Designing a minibinder against a Kineococcus response regulator

The target is a response regulator transcription factor from Kineococcus, or possibly one domain of it: MSEGPRPTTTHDAAQVWTALLADVADGERRVVLETGDGRRVVLVSEAELDRLELAARTRSTVDVELTPREREILSRVASGCSGVAVAAQLGVATNTVAQHLVAIRRKLGVRSSAEAVVAARAAGLISPTAAPGPPAT

Our starting minibinder is: SSAYDALAEVFRGPAEEFAERRGLSPEVRRLVDEYFEAFARGDREASDEAEQRIIRALTEEEQKEFLEIQHRLDMALLRAELERQQ

Predicted structure:
Amino acid sequence: MSEGPRPTTTHDAAQVWTALLADVADGERRVVLETGDGRRVVLVSEAELDRLELAARTRSTVDVELTPREREILSRVASGCSGVAVAAQLGVATNTVAQHLVAIRRKLGVRSSAEAVVAARAAGLISPTAAPGPPAT
Amino acid sequence: SSAYDALAEVFRGPAEEFAERRGLSPEVRRLVDEYFEAFARGDREASDEAEQRIIRALTEEEQKEFLEIQHRLDMALLRAELERQQ
Repeated sequence: MSEGPRPTTTHDAAQVWTALLADVADGERRVVLETGDGRRVVLVSEAELDRLELAARTRSTVDVELTPREREILSRVASGCSGVAVAAQLGVATNTVAQHLVAIRRKLGVRSSAEAVVAARAAGLISPTAAPGPPAT
Repeated sequence: SSAYDALAEVFRGPAEEFAERRGLSPEVRRLVDEYFEAFARGDREASDEAEQRIIRALTEEEQKEFLEIQHRLDMALLRAELERQQ
């Protein structure tokens, strides 16, 4: 805390800061601070930030629709298959699967197939845990 | 995000080795660099566009090798995400 027109002691400010940080670290509440020019700053724990970021991704996928082909491809990726393996299983070119995975990532607003799996499970677009039934071979 | 930066850097090496071993053109090697740089900085649109350009330039066998590198990156990211939730 810099010196200025403050209360009678500066250790009171440090005690306030310590209490505020403890409240934030406990994770159930956000602390809102207002700057002298009226802007607001919010302190959140790292765990709360992660929850907010996940919730924001989930909300943005509420209206997402995957085609049956996209669901099938993403379900196999979710079970651990590479795009190459998926292409072989479906009897299509690897480029075809790669293009579907780009479309899936774009629809879900994510940068990786790993994130696409997480987002799609959270949104109920694919099974939350189970691999697809036995593949047709 | 920091897991994405770190893992993109780890997998750049294998991708560069792949590009050298296959004798990929300077243009395709540049696209591979752009892919990992965009991926690391979180520029989803740029990394997807670079990926699409790479795939169009590669033979089917080269596509399989590149996509296997990407798959390993995806698996590492998924593992990092699961560890973060513990």

Every structure and effect we discuss comes from computational prediction, and none has been confirmed by experiment.

Round 1. We begin with Asp48Phe and Glu81Phe, and the predicted affinity exceeds that of the starting design. In the binder's third helix, Asp48 touches the target's Val102 and forms a salt bridge with its Arg105. Phenylalanine gives up that bridge and lies against Val102, Arg105 and Arg106, plausibly because arginine's long stem offers a ring good packing. In the fourth helix, Glu81 has no steady partner, whereas Phe81 reaches the target's Ala114 and Glu115. We cannot divide the credit, and both edits enter the baseline.

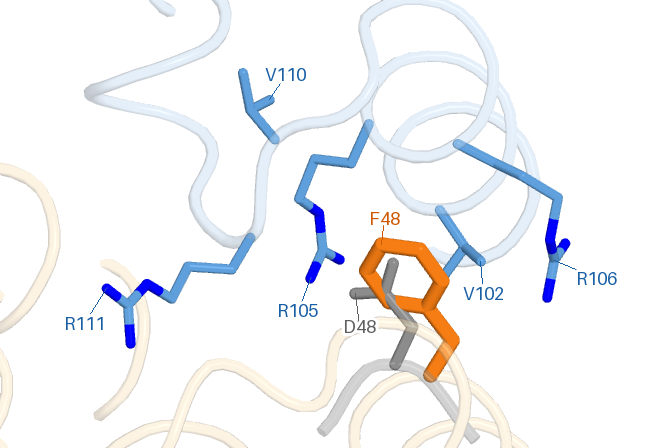
Asp48Phe near the target's Val102, Arg105 and Arg106, with the old side chain gray, the new one orange and target residues blue. In every panel, a dashed line is a polar contact in that particular model; the text follows the consensus of the predictions, so the two can differ.

Round 2. Introduce Phe48Glu with Asp74Ile, and what you get is a large decline in predicted binding. The model cannot place this binder with confidence, so we can only ask what has been removed. The ring at 48 is gone, and so is the fourth-helix aspartate that hydrogen-bonds to the backbone of the target's Ser113 and Ala114. An isoleucine side chain cannot make those bonds. We keep the baseline.

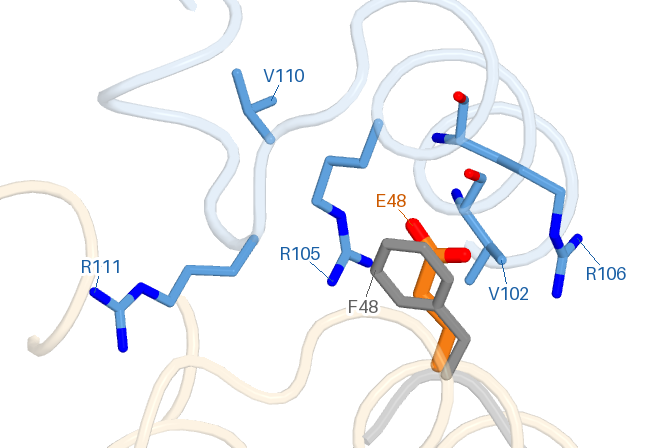
Phe48Glu, overlaid on the earlier pose, near the target's Val102, Arg105 and Arg106.

Round 3. For predicted binding, Glu51Lys with Glu68Asn is highly detrimental. Again, no reliable arrangement emerges. In the baseline, Glu51 on the third helix pairs with the target's Arg105, while Glu68 on the fourth hydrogen-bonds to its Ser82 and touches its Val84. Lysine would put like charges together, a likely problem, though the asparagine may also contribute. Neither edit stays.

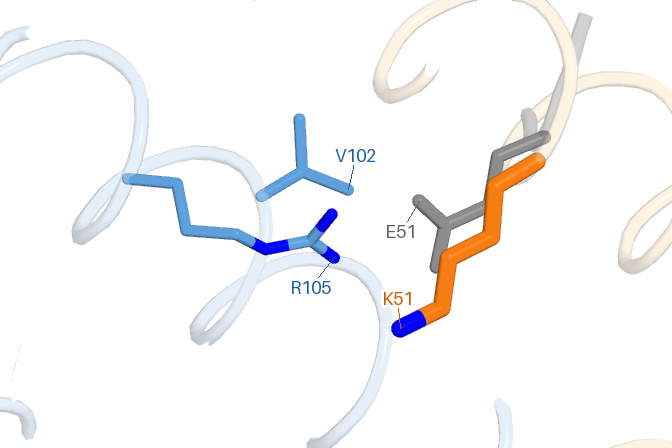
Glu51Lys, overlaid on the earlier pose, near the target's Val102 and Arg105.

Round 4. The affinity predicted for Leu77Thr with Leu78Val trails far behind the baseline's. These fourth-helix leucines only graze the target around Ala114. Thr77 has no steady contact and Val78 rests on Ala114, but the whole binder shifts, losing contacts with the target's Arg111 and Glu115. Threonine and valine branch close to the backbone and suit helices less well than leucine, which may explain the wider disturbance. The leucines remain.

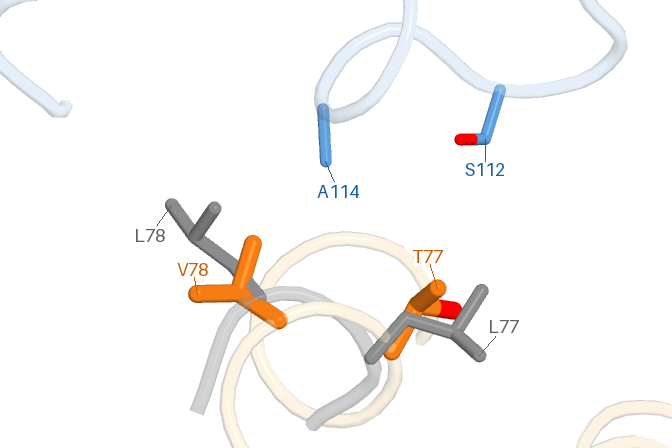
Leu77Thr and Leu78Val near the target's Ser112 and Ala114.

Round 5. Bring in Gly42Pro and Arg44Ile, and predicted binding declines. In a binder loop, proline brushes the target's Arg111 just as glycine does. In the third helix, Ile44 keeps arginine's packing against the target loop from Gly109 to Arg111, but lacks its hydrogen bond to the Gly109 backbone. The binder's Ala40 also loses its bond to Arg111. Either the stiffer loop or the branched side chain could be responsible, and we take neither.

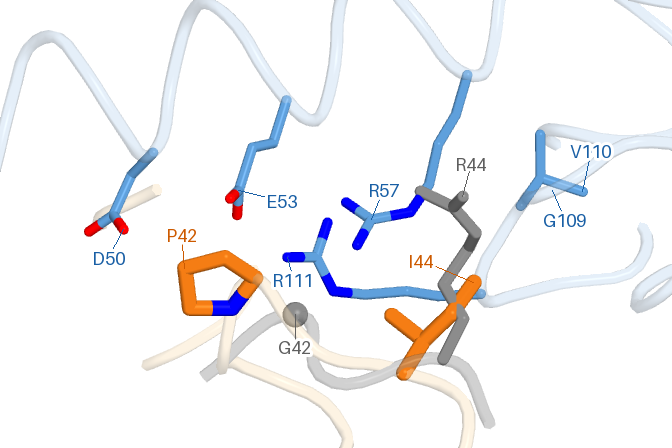
Gly42Pro and Arg44Ile near the target's Gly109, Val110 and Arg111.

Round 6. Phe48Met with Gln70Glu is detrimental to predicted binding. Methionine still touches the target's Val102 and Arg106 but loses Arg105, and the slight contact that the binder's fourth-helix Gln70 makes with Arg105 disappears too. Thinner coverage of this patch may matter, and new contacts with the target's Thr94 and Ala114 do not rescue the design. The baseline stands.

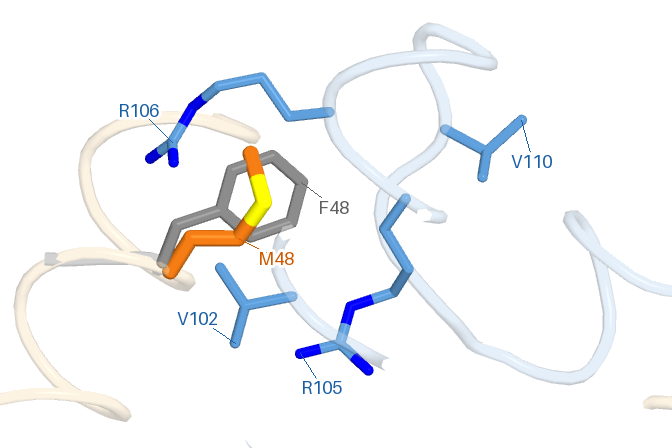
Phe48Met near the target's Val102, Arg105 and Arg106.

Round 7. With Phe48Glu and Phe81Glu, predicted affinity roughly equals the baseline's. Glu81 leaves the target's Ala114 and Glu115, while Glu48 keeps touching its Val102 and forms a salt bridge with its Arg106, perhaps compensating for the lost packing. So the rings are not indispensable. Because glutamate at 48 is tolerated here, suspicion for round 2 moves toward Asp74Ile, although the backgrounds differ. Without a gain, we keep both phenylalanines.

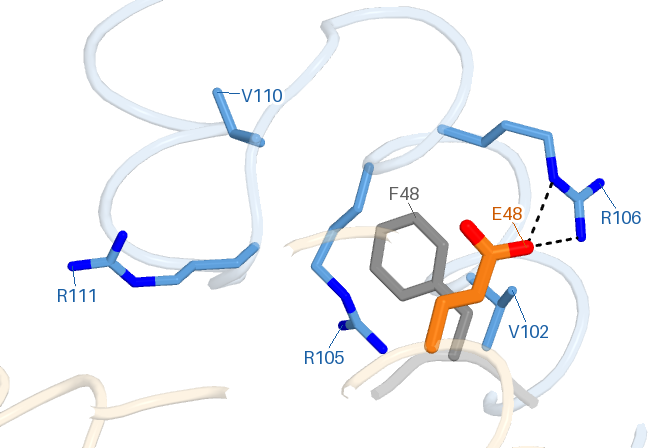
Phe48Glu near the target's Val102, Arg105 and Arg106.

Round 8. Try Arg44Trp with Lys64Val, and you get a steep drop in predicted binding. Tryptophan reaches the target's Arg106 but gives up Val110 and the hydrogen bond to Gly109, and the binder's Ala40 lets go of Arg111. In the fourth helix, Val64 keeps lysine's contact with the target's Val84 and adds Thr94. The contacts point toward the bulky ring, without clearing the valine. We drop both.

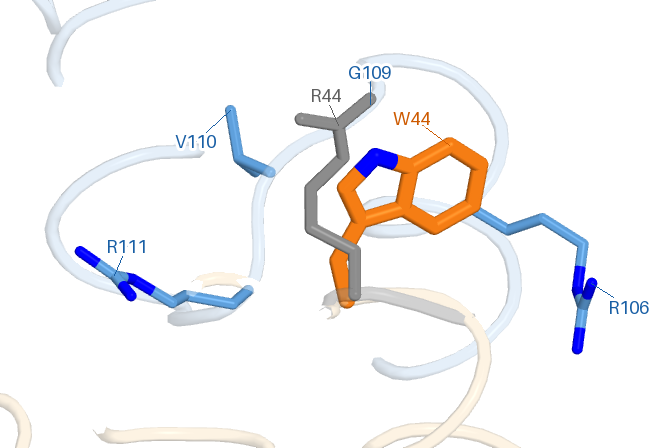
Arg44Trp near the target's Arg106, Gly109, Val110 and Arg111.

Round 9. For predicted binding, Leu78Asn with Gln85Arg is essentially neutral. Both sit late in the binder's fourth helix. Asparagine, like leucine, only skims the target's Ala114, and neither residue at 85 finds a steady partner. The binder's Asp74 loses its bond to the Ala114 backbone at no apparent cost. Position 78 evidently need not be hydrophobic, but the baseline is unchanged.

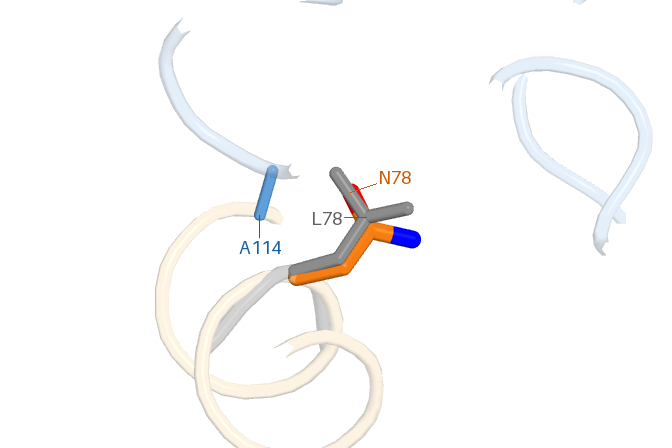
Leu78Asn near the target's Ala114.

Round 10. The affinity computed for Arg44Phe with Phe81Trp falls far short of the baseline's. Phe44 still lies along the target's Gly109 to Arg111, without the hydrogen bond. Trp81 trades the target's Ala114 and Glu115 for Val118, and the binder's Ile55 loses touch with the target's Asn95. A ring at 44 has now appeared in two poor designs, though the larger ring at 81 could also be at fault. We keep neither.

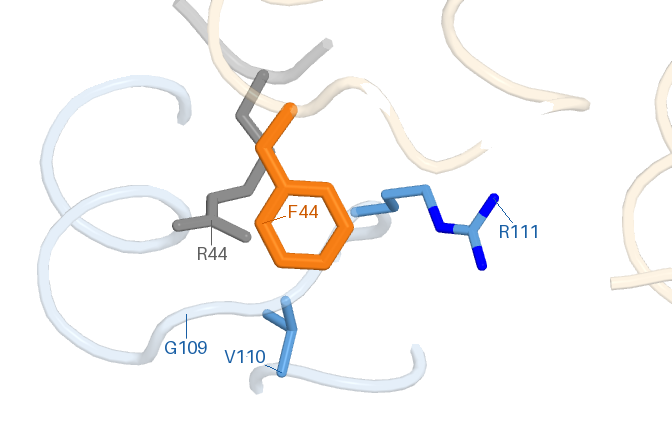
Arg44Phe near the target's Gly109, Val110 and Arg111.

Round 11. Introduce Arg44Met with Glu60Ile, and you see no real shift in predicted binding. Methionine preserves the packing along the target loop without bonding to Gly109. In the fourth helix, Ile60 grazes the target's Thr94 as glutamate does, while the binder's Gln63 gains hydrogen bonds to Thr94 and Asn95. Those gains could mask a loss, but the variants at 44 together suggest that a flexible, unbranched shape matters more than the hydrogen bond. We stay with the baseline.

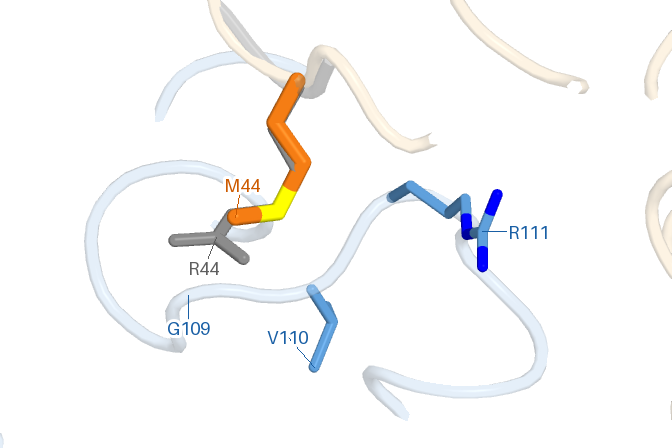
Arg44Met near the target's Gly109, Val110 and Arg111.

Round 12. Tyr4Val with Phe48Met is predicted to be detrimental. In the binder's first helix, valine still touches the target's Arg111 and Glu115, but has no hydroxyl to bond with Glu115. The binder's Phe39 and Ala40 also lose contacts with that region. Met48 now retains phenylalanine's partners, including the target's Arg105, so losing that contact cannot explain both methionine results. The missing tyrosine is a plausible cause here, and the baseline holds.

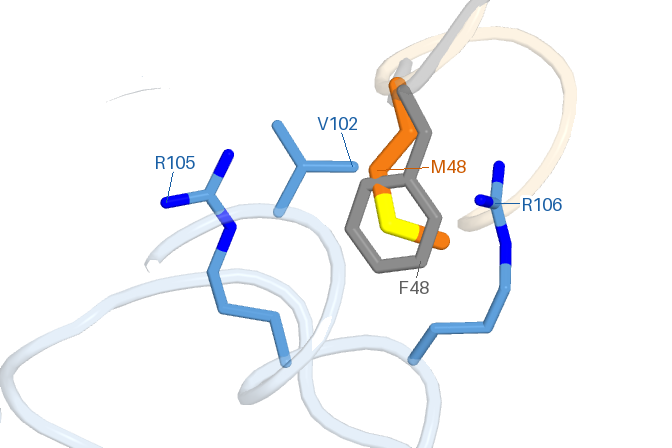
Phe48Met near the target's Val102, Arg105 and Arg106.

Round 13. With Ala57Arg and Leu67Met, predicted affinity exceeds the baseline's. Position 57, in the third helix, has no steady target contact before or after. In the fourth helix, methionine keeps leucine's contacts with the target's Thr94 and Ala98 and exchanges Val84 for Gly83. A flexible chain may settle well into the space beside a glycine. The binder's Gln63 and Lys64 also engage Thr94, though that happened in round 6 without an overall benefit. Neither edit is tested alone, and both join the baseline.

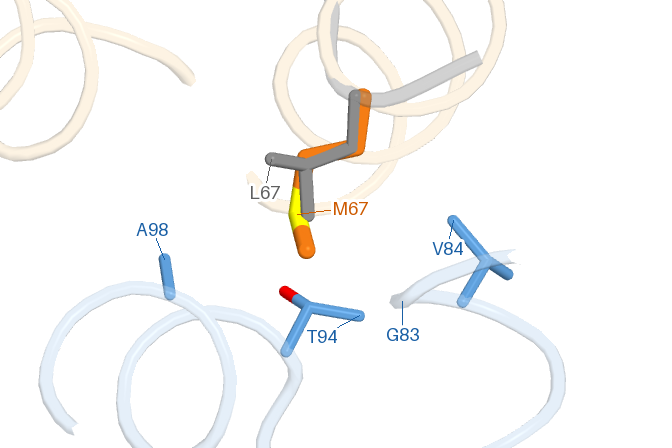
Leu67Met near the target's Gly83, Val84, Thr94 and Ala98.

Round 14. Make the edits Glu45Asn and Lys64Glu, and predicted binding hardly moves. In the third helix, Asn45 gives up the salt bridge to the target's Arg106. Glu64 lies against the target's Val84 and Thr94 just as lysine does, despite the reversed charge. That suggests the bridge is dispensable and that position 64 works mainly through its carbon chain. We leave the baseline as it is.

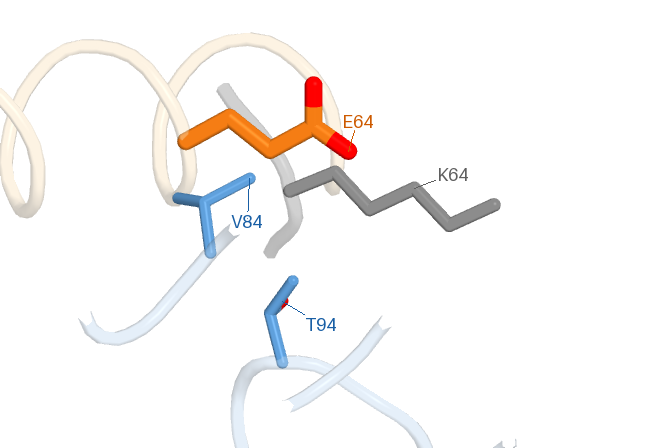
Lys64Glu near the target's Val84 and Thr94.

Round 15. For predicted binding, Phe39Thr with Met67Tyr is severely detrimental. The model finds no convincing complex. In the baseline, Phe39 on the second helix lies against the target's Arg111 and Ser112, and its backbone bonds to Arg111. Threonine removes most of that side-chain surface, while tyrosine may be too bulky for methionine's place by the target's Gly83 and Ala98. Either could be enough, and both are discarded.

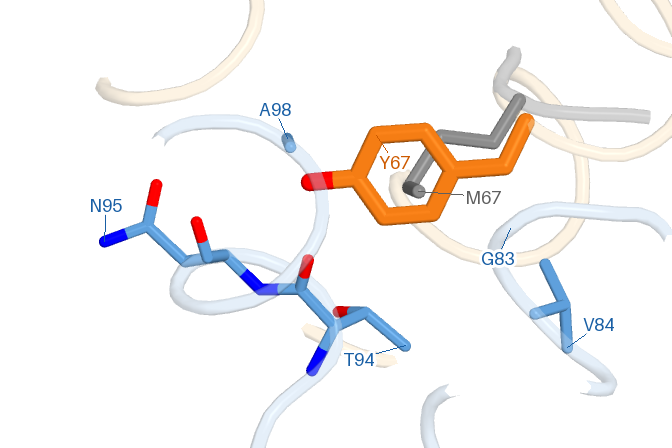
Met67Tyr, overlaid on the earlier pose, near the target's Gly83, Thr94 and Ala98.

Round 16. The affinity expected from Tyr4Leu with Phe81Tyr trails the baseline's. Leu4 still touches the target's Arg111, but loses tyrosine's hydrogen bonds to Ser112 and Glu115. Tyr81 stays against the target's Glu115 and Val118 while leaving Ala114, and the binder shifts position. As in round 12, removing the hydroxyl at 4 accompanies a decline, though again with a second edit present. The baseline stays.

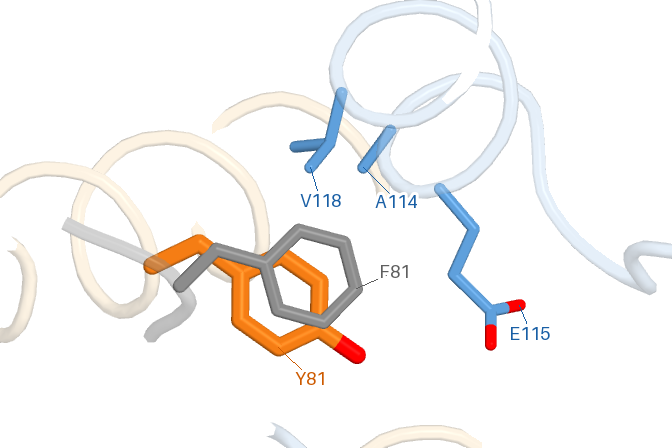
Phe81Tyr near the target's Ala114, Glu115 and Val118.

Round 17. Introduce Ser2Asp with Glu16Arg, and what you get is an improvement in predicted binding. Position 2 is in the binder's opening loop and 16 is in its first helix, and neither steadily touches the target before or after. Elsewhere, the binder's Gln52 gains a hydrogen bond to the target's Arg106, while its Phe48 loses contact with Arg111. The contacts do not explain how these edits help. We carry both forward.

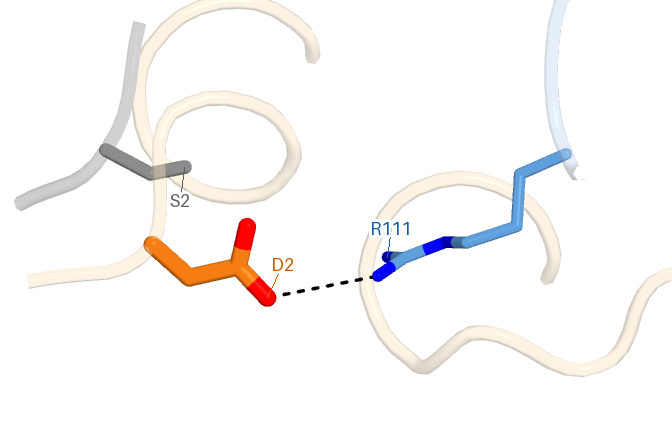
Ser2Asp shown with the target's Arg111.

Round 18. Ala40Ile with Glu51Arg is predicted to be strongly detrimental. The binder's placement becomes uncertain. Ala40, in the second helix, bonds to the target's Arg111 through its backbone, and a bulkier side chain might obstruct that approach. Arg51 replaces the acidic partner of the target's Arg105 with another positive charge, echoing round 3. We adopt neither.

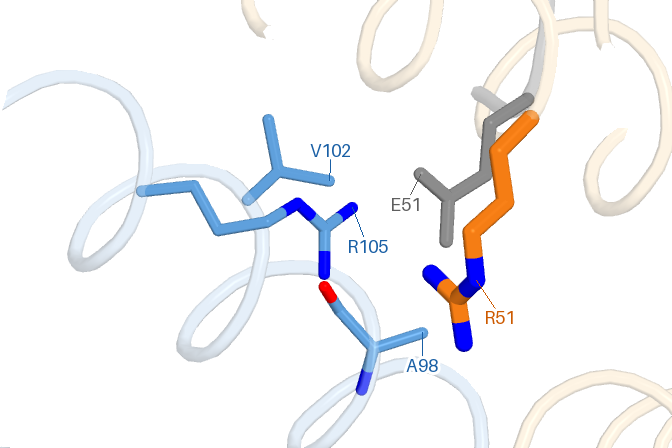
Glu51Arg, overlaid on the earlier pose, near the target's Ala98, Val102 and Arg105.

Round 19. With Glu51Lys and Glu68Phe, predicted affinity lies far below the baseline's. No dependable pose appears. Glu68 only brushes the target's Ser82 in this baseline, whereas Glu51 still pairs with its Arg105. Every positive residue tried at 51 has come with this result, whatever the accompanying edit, so repulsion is a reasonable inference. The baseline is retained.

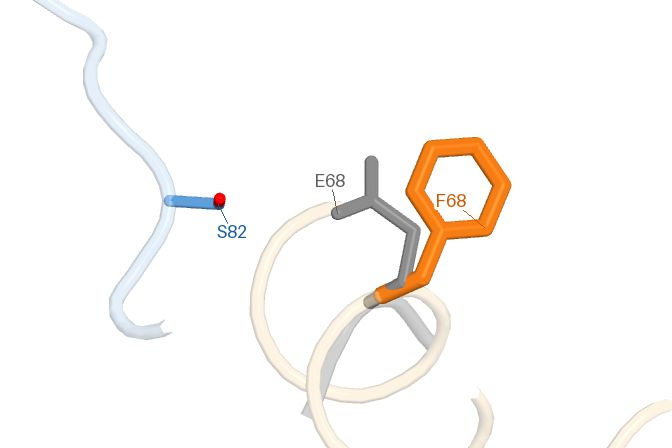
Glu68Phe, overlaid on the earlier pose, near the target's Ser82.

Our best design is therefore the one from round 17, carrying Ser2Asp, Glu16Arg, Asp48Phe, Ala57Arg, Leu67Met and Glu81Phe. It has a confidently modelled interface and is predicted to bind far better than the starting design.

Its sequence is: SDAYDALAEVFRGPAREFAERRGLSPEVRRLVDEYFEAFARGDREASFEAEQRIIRRLTEEEQKEFMEIQHRLDMALLRAFLERQQ

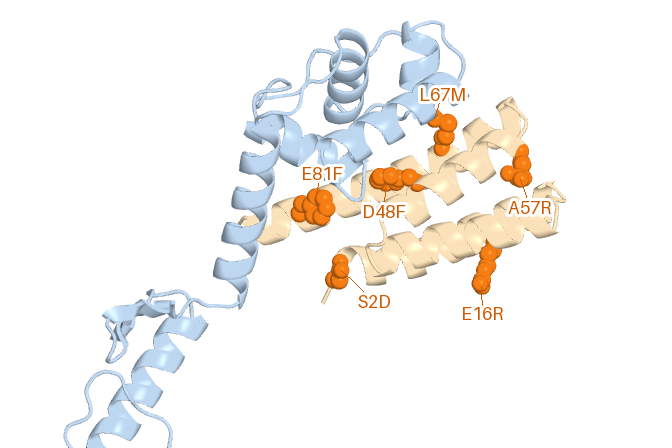
The whole final complex, with the target pale blue, the binder pale orange and side chains that differ from the start as orange spheres.

So what does this target want? Since the edits come in pairs, these preferences are inferences. The predictions favor an acid at binder position 51 facing the target's Arg105, and Asp74 bonding to the target backbone at Ser113 and Ala114. Around the target's Arg111 and Ser112, they favor the binder's Tyr4 with its hydroxyl, Phe39, a small Ala40, and a long, flexible residue at 44, either arginine or methionine.

For packing, they favor Phe48 over the target's Val102 and neighboring arginines, Met67 by its Gly83, Thr94 and Ala98, and Phe81 by its Ala114 and Glu115, although glutamates at 48 and 81 together do about as well. Binder positions 45, 60, 64, 78 and 85 each tolerate some change.

The predictions argue against a positive charge at 51, rings or isoleucine at 44, methionine at 48, aliphatic replacements for Tyr4, larger rings at 81, tyrosine at 67, and threonine with valine at 77 and 78.